A tyrosine on one of the target's helices presents the only aromatic ring in the binding site, among basic side chains, leucines and a loop proline. The target is an HTH tetR-type domain-containing protein, and the binder is a 64-residue minibinder. All structures and outcomes described here are computed, and however reasonable they look, none has been measured.

Target sequence: MPATLSAERNASDRAALLDAAEELMYAHGVQAVGMDRIRDASGLSLKRIYALYPTKDDLVVAMLRRRDERWRQALAGYVERVDDPIRRVEAVFHWLRDWFGEQGFRGCAWINMHGELGAESPAVRAEVRAHKAAFHDMIAGWVGATGSDAADAIYLLAEGAIVTAGITGGTAAASTAEVAAAQLLSTTRHRA

Starting binder: GEIADAARRMGLTKRDMDLFLYFFWFRGNHTFAGIKKFIRDYFADDGLSDADIEELARAVMRLL

The predicted pose of the binder on its target:
Amino acid sequence: MPATLSAERNASDRAALLDAAEELMYAHGVQAVGMDRIRDASGLSLKRIYALYPTKDDLVVAMLRRRDERWRQALAGYVERVDDPIRRVEAVFHWLRDWFGEQGFRGCAWINMHGELGAESPAVRAEVRAHKAAFHDMIAGWVGATGSDAADAIYLLAEGAIVTAGITGGTAAASTAEVAAAQLLSTTRHRA
Amino acid sequence: GEIADAARRMGLTKRDMDLFLYFFWFRGNHTFAGIKKFIRDYFADDGLSDADIEELARAVMRLL
């Protein structure tokens, strides 16, 4: 096999495997999803699956990394279409509201998997921390561009909305957090 | 040994069998039905017949 064709096959198989793992593990929890179900959903043999990800933990980490890239790209793409810094911060909460309303929304995968696996898997814990640090940094950049120093507080409002939506359902927590964030921006933007 | 001989008749490499046994030992159900299921799932792309699966499963069972 030419190296390029082999690399394309590996990428295709990894994508199918990560699709199956993400769908099943997000819906049911990681510990409830055996490799049999992932094999069935992905269409790959166990030999092929283990050649790509030797352990279930390796598979979970890879799935979380891909989800993080896509999640952050989707958020940034939505927010950065808006030019005004104040409206960008508002757009974060609009995007969260849309996300909470998506069919199949079941809370934040990173919060959920940290609760399930964080004590026993340093690799999963590290991926969750990296995701939340990256999200915090995105918020800090957008809030800082308004001239506000309230980035940490606004990040906490976003996380509170995410936790609340995951537990209670519905989308209203995003709107409540947006109002609070707007008030913080109003009181902090002119301090410099 | 017996597993290696069966694997050669089925066109499986020594590397295939070493990795199979490693993953089976740590992941597989060690009943006869479980061994057959794991063989079928692991070597799904290798074209093993039902008879091949039975033969290999018996060889693996003797190690347990």

## Round 1: K37R

Binder K37, on helix 3, forms a salt bridge with target D36 and lies near the like-charged target R39. K37R is predicted to be deleterious and is dropped. The variant cannot be placed reliably on the target. A bulkier cation may be harder to accommodate beside R39.

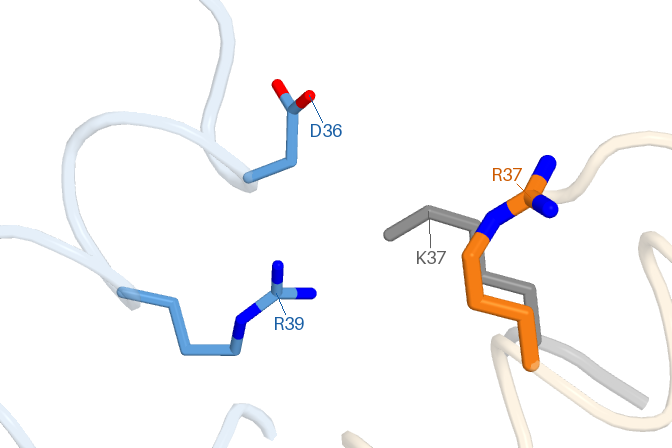
K37R with target D36 and R39, showing the old side chain in gray, the new one in orange and target residues in blue. Here and below, any dashes link polar atoms that lie close in one sampled model; the text counts only contacts that most of the models share.

## Round 2: F23Y

F23Y adds a hydroxyl to a ring on binder helix 2 that rests against target Y50 and P54. The modelled interaction gets stronger, and the mutation is carried forward. Y23 still meets Y50 and hydrogen-bonds to the P54 backbone, while binder R27 gives up its own bond there and its packing against Y50. Tyrosine plausibly suits a spot where an aromatic surface adjoins exposed backbone.

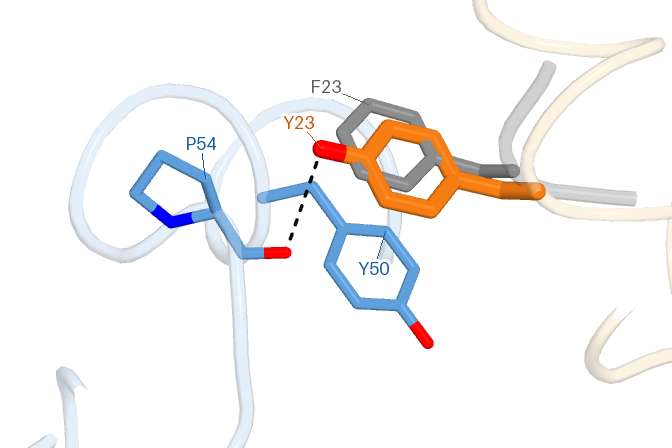
F23Y beside target Y50 and P54.

## Round 3: D41I

Binder D41, on helix 3, lies against target R39 and L46, forming a salt bridge with the former and a backbone-to-backbone hydrogen bond with the latter. By the score, D41I is far inferior to the best design so far and is discarded. No dependable binding geometry emerges. The lost charge pair probably matters, and a β-branched side chain may also strain the helix.

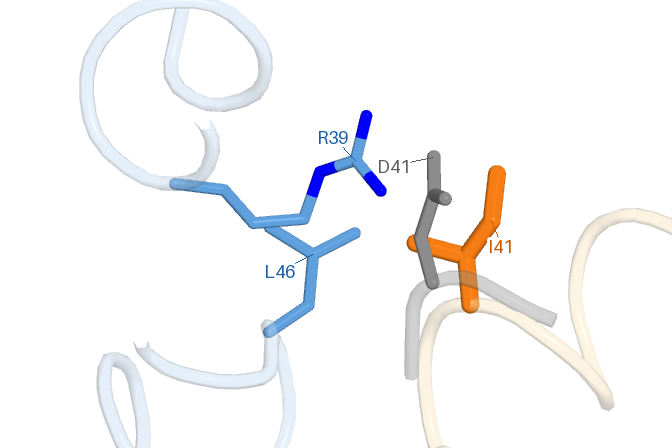
D41I with target R39 and L46.

## Round 4: F38E

F38E replaces a ring on binder helix 3 that touches target L46. The modelled interaction gets much weaker, so F38 stays. The arrangement of the complex becomes uncertain, likely because a carboxylate is costly to bury against leucine.

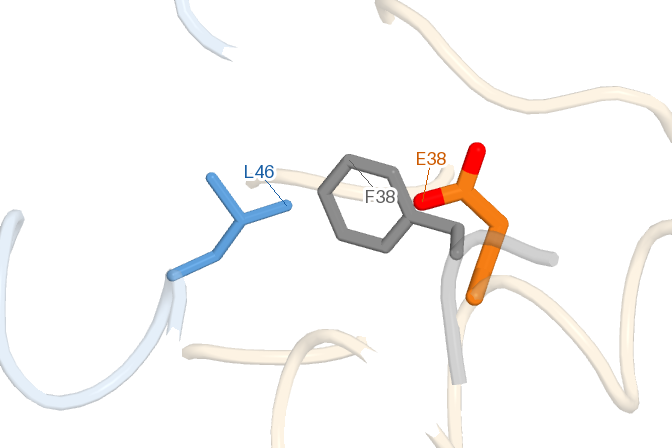
F38E next to target L46.

## Round 5: F38Y

F38Y adds a hydroxyl to the same binder ring beside target L46. It is predicted to be neutral and is not adopted. Y38 preserves the L46 contact, while binder R27 gains a salt bridge with target D36 and binder K37 no longer sits near target R39. Nonpolar contact with the leucine seems to be what counts, and either ring supplies it.

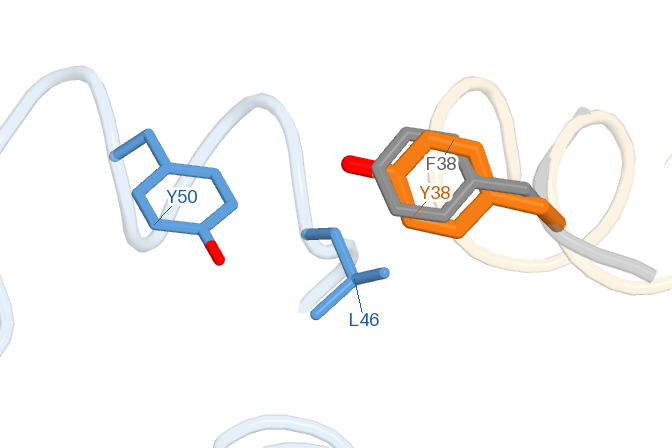
F38Y with target L46 and Y50.

## Round 6: R27D

In the best design so far, binder R27 on helix 2 hydrogen-bonds to target Y50. The charge reversal R27D is predicted to be beneficial and is kept. D27 also bonds to Y50, and binder K37 is no longer close to target R39. Removing a long cation may help at a site that already carries the positive R39 and K47.

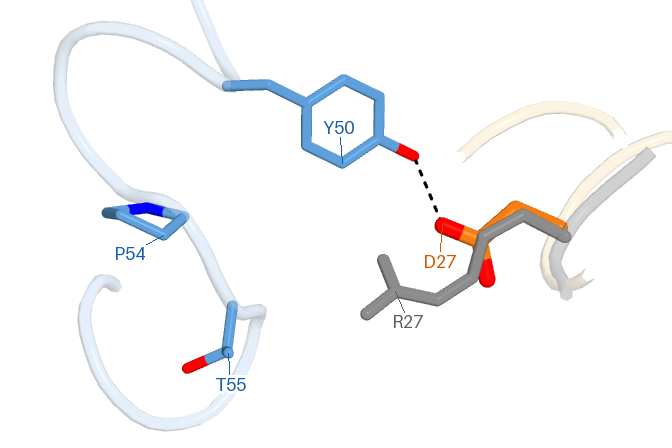
R27D near target Y50, P54 and T55.

## Round 7: F26R and A44M

F26R alters a binder helix 2 residue with no persistent target contact, and A44M a binder loop residue that touches target S45. The pair is superior by the score, and both are carried forward. R26 hydrogen-bonds to the target P54 backbone in place of binder Y23, M44 lies across target L44 and S45, and binder F43 leaves target K47. The new bond or the wider packing could explain the gain, but their effects cannot be separated.

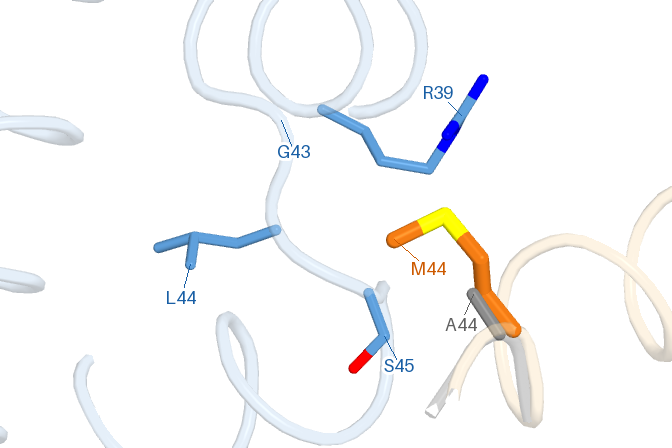
A44M among target R39, G43, L44 and S45.

## Round 8: Y42L

Binder Y42, on helix 3, nestles against target L46, K47 and Y50, and its backbone hydrogen-bonds to that of K47. Y42L is predicted to be strongly deleterious and is rejected. The binder has no well-defined placement, which suggests that leucine cannot fill the space the broad ring occupies.

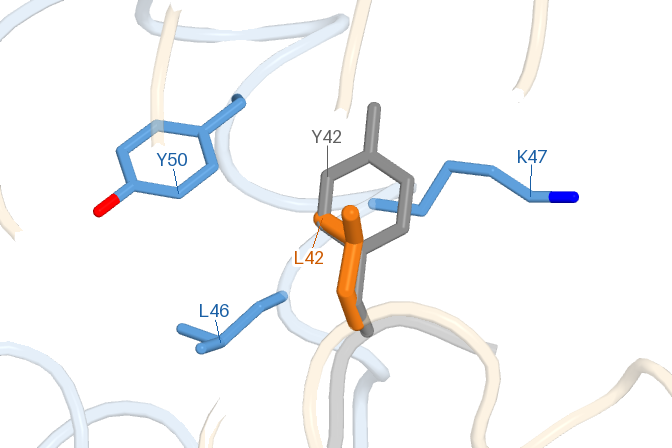
Y42L with target L46, K47 and Y50.

## Round 9: D27Y and M44E

D27Y replaces the binder's hydrogen-bond partner for target Y50, while M44E puts an acid where methionine meets target L44 and S45. The modelled interaction gets much weaker, and neither mutation is kept. Y27 now leans on Y50, and E44 touches S45 and forms a salt bridge with target R39. Binder R26 loses its bond to target P54, while binder F43 returns to target K47. Either mutation could be responsible, and these contacts do not explain so large a drop.

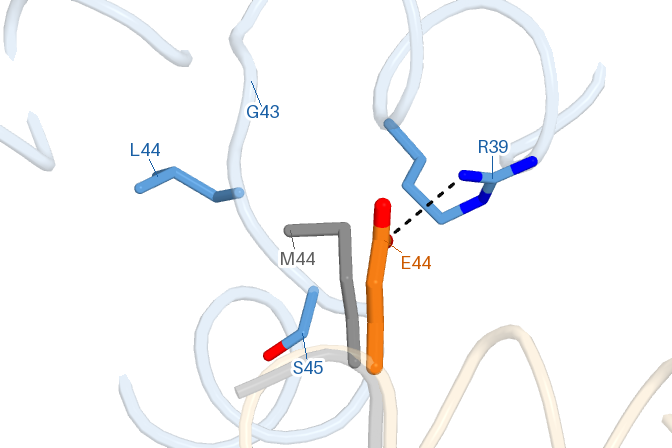
M44E beside target R39, G43, L44 and S45.

## Round 10: M44Q

M44Q exchanges the binder methionine on target L44 and S45 for an amide of similar length. The score is essentially unchanged, and M44 remains. Q44 keeps the S45 contact and hydrogen-bonds to target R39 and the backbone of target G43. These polar contacts may offset the lost packing.

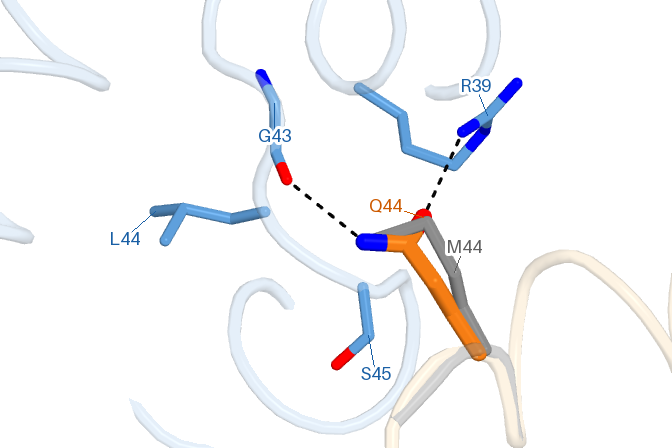
M44Q with target R39, G43, L44 and S45.

## Round 11: Y42N

Y42N puts a small amide in place of the binder ring that contacts target L46, K47 and Y50. The variant is far inferior by the score and is set aside. No trustworthy model of the complex results. Polarity, like the hydrophobicity of leucine, apparently cannot stand in for the aromatic surface.

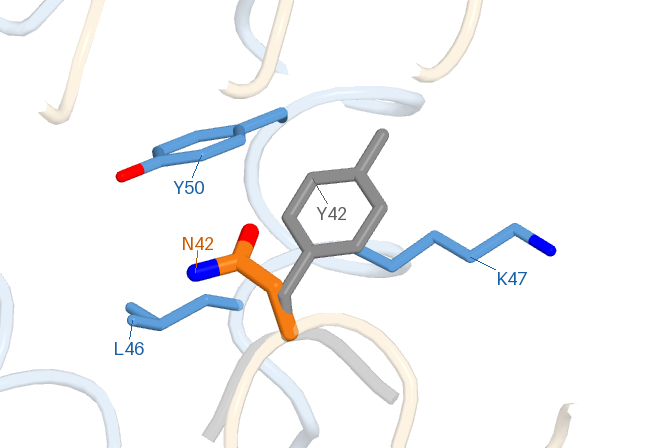
Y42N facing target L46, K47 and Y50.

## Round 12: D45L

Binder D45, in the loop after helix 3, only grazes target S45. With D45L the modelled interaction gets weaker, so the aspartate is retained. L45 finds no lasting contact, and binder D41 now lies near the like-charged target D36. That repulsion, or an exposed leucine unsettling the loop, may account for the loss.

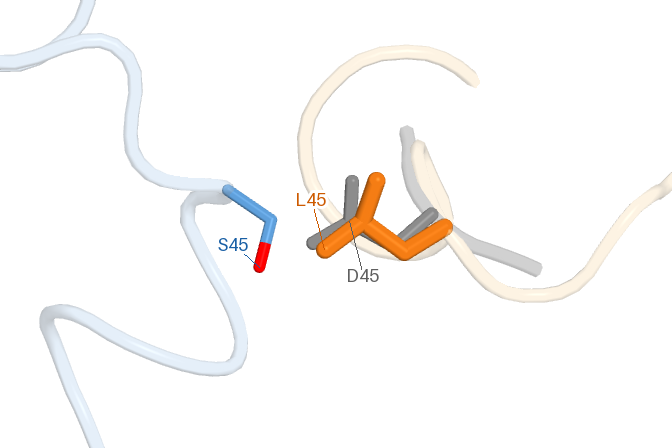
D45L near target S45.

## Round 13: D27H and M44Q

D27H changes the binder residue bonded to target Y50, and M44Q again replaces the methionine on target L44 and S45. Together they are predicted to be neutral, leaving the best design so far in place. H27 only brushes Y50, while Q44 repeats its contacts with target R39, G43 and S45. On the binder, the bond to target P54 passes from R26 to Y23, F43 regains target K47, and Y42 parts from Y50. Since M44Q alone is neutral, position 27 does not appear to require a negative charge.

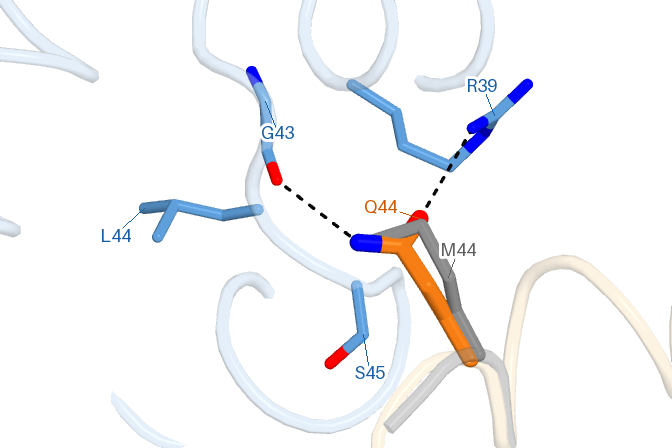
M44Q in the double mutant, with target R39, G43, L44 and S45.

## Round 14: M44L

M44L places a branched hydrophobic residue where the binder methionine spans target L44 and S45. The modelled interaction holds steady, and the mutation is not taken up. The new leucine touches only S45, so contact with target L44 seems dispensable.

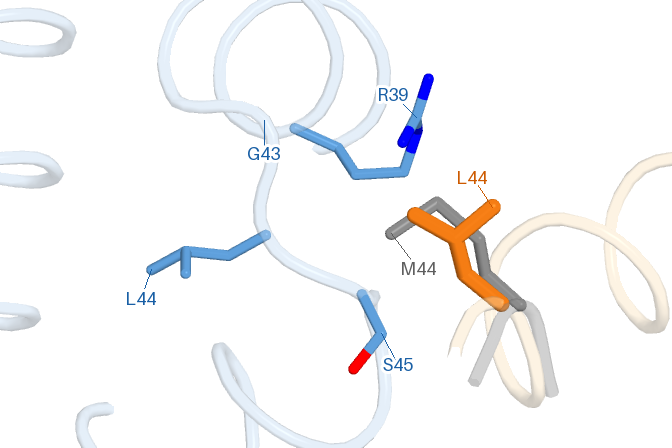
Binder M44L alongside target R39, G43, L44 and S45.

## Round 15: D27N and D41Q

D27N and D41Q turn two binder acids into amides, one bonded to target Y50 and the other lying on target L46 and paired with target R39. The combination is predicted to be deleterious and is dropped. N27 keeps its hydrogen bond, and Q41 keeps its packing and backbone bond but lacks the salt bridge. Binder Y23, R26, Y42 and F43 shift their contacts as in round 13. The missing salt bridge is a likely cause, consistent with D41I, although neither mutation is tested alone.

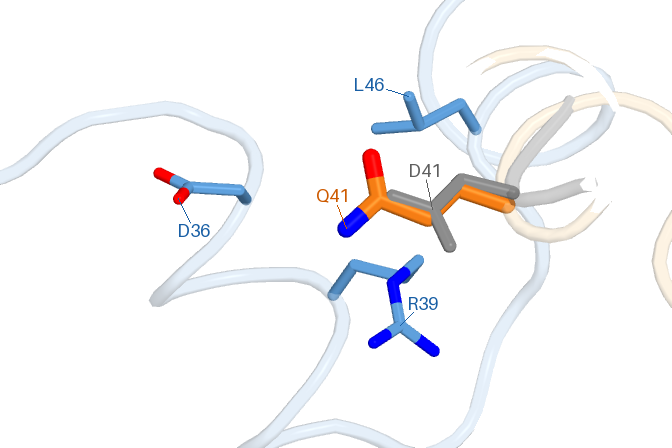
D41Q with target D36, R39 and L46.

## Round 16: Y42D

Y42D substitutes a short acid for the binder tyrosine set against target L46, K47 and Y50. The modelled interaction gets far weaker, and Y42 stays. The binding mode is left unresolved. Any attraction to K47 presumably falls well short of replacing the ring's packing.

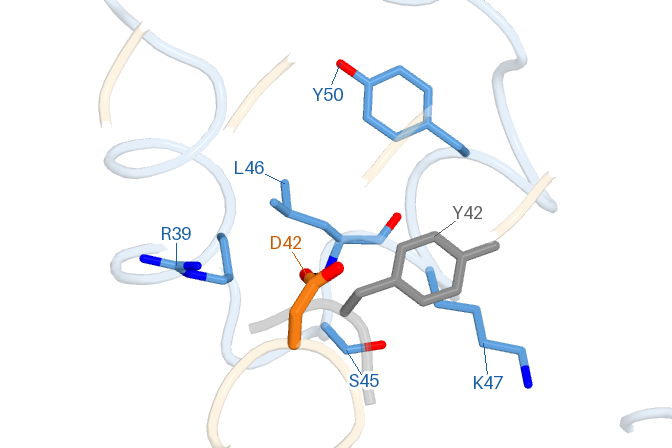
Y42D amid target R39, S45, L46, K47 and Y50.

## The final design and what the target favors

The best design overall comes from round 7 and carries F23Y, F26R, R27D and A44M. It is far superior to the start by the score, and its interface is predicted with confidence.

Final binder: GEIADAARRMGLTKRDMDLFLYYFWRDGNHTFAGIKKFIRDYFMDDGLSDADIEELARAVMRLL

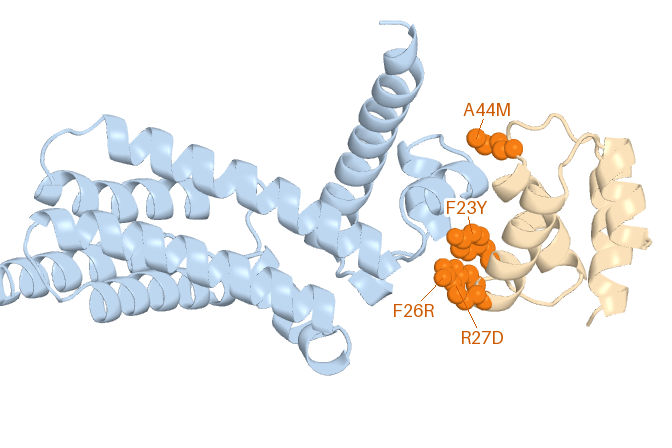
The final complex, with the target in pale blue, the binder in pale orange and side chains that differ from the start as orange spheres.

The predictions favor a binder anchored by helix 3, with tyrosine at position 42 against target L46, K47 and Y50, phenylalanine or tyrosine at 38 on L46, and aspartate at 41 paired with target R39. On binder helix 2, they favor tyrosine at 23 against target Y50 and P54, and aspartate over arginine at 27. Binder R26, which reaches the P54 backbone, is supported only jointly with A44M, and methionine, glutamine and leucine serve about equally at binder position 44. Binder D16 and D46 form salt bridges with target K47, though their contribution is untested.

The predictions argue most strongly against a smaller, nonaromatic residue at binder position 42, an acid at 38, isoleucine at 41, and D27Y combined with M44E. They also disfavor arginine at 37, leucine at 45, and replacing the acids at both 27 and 41 with amides.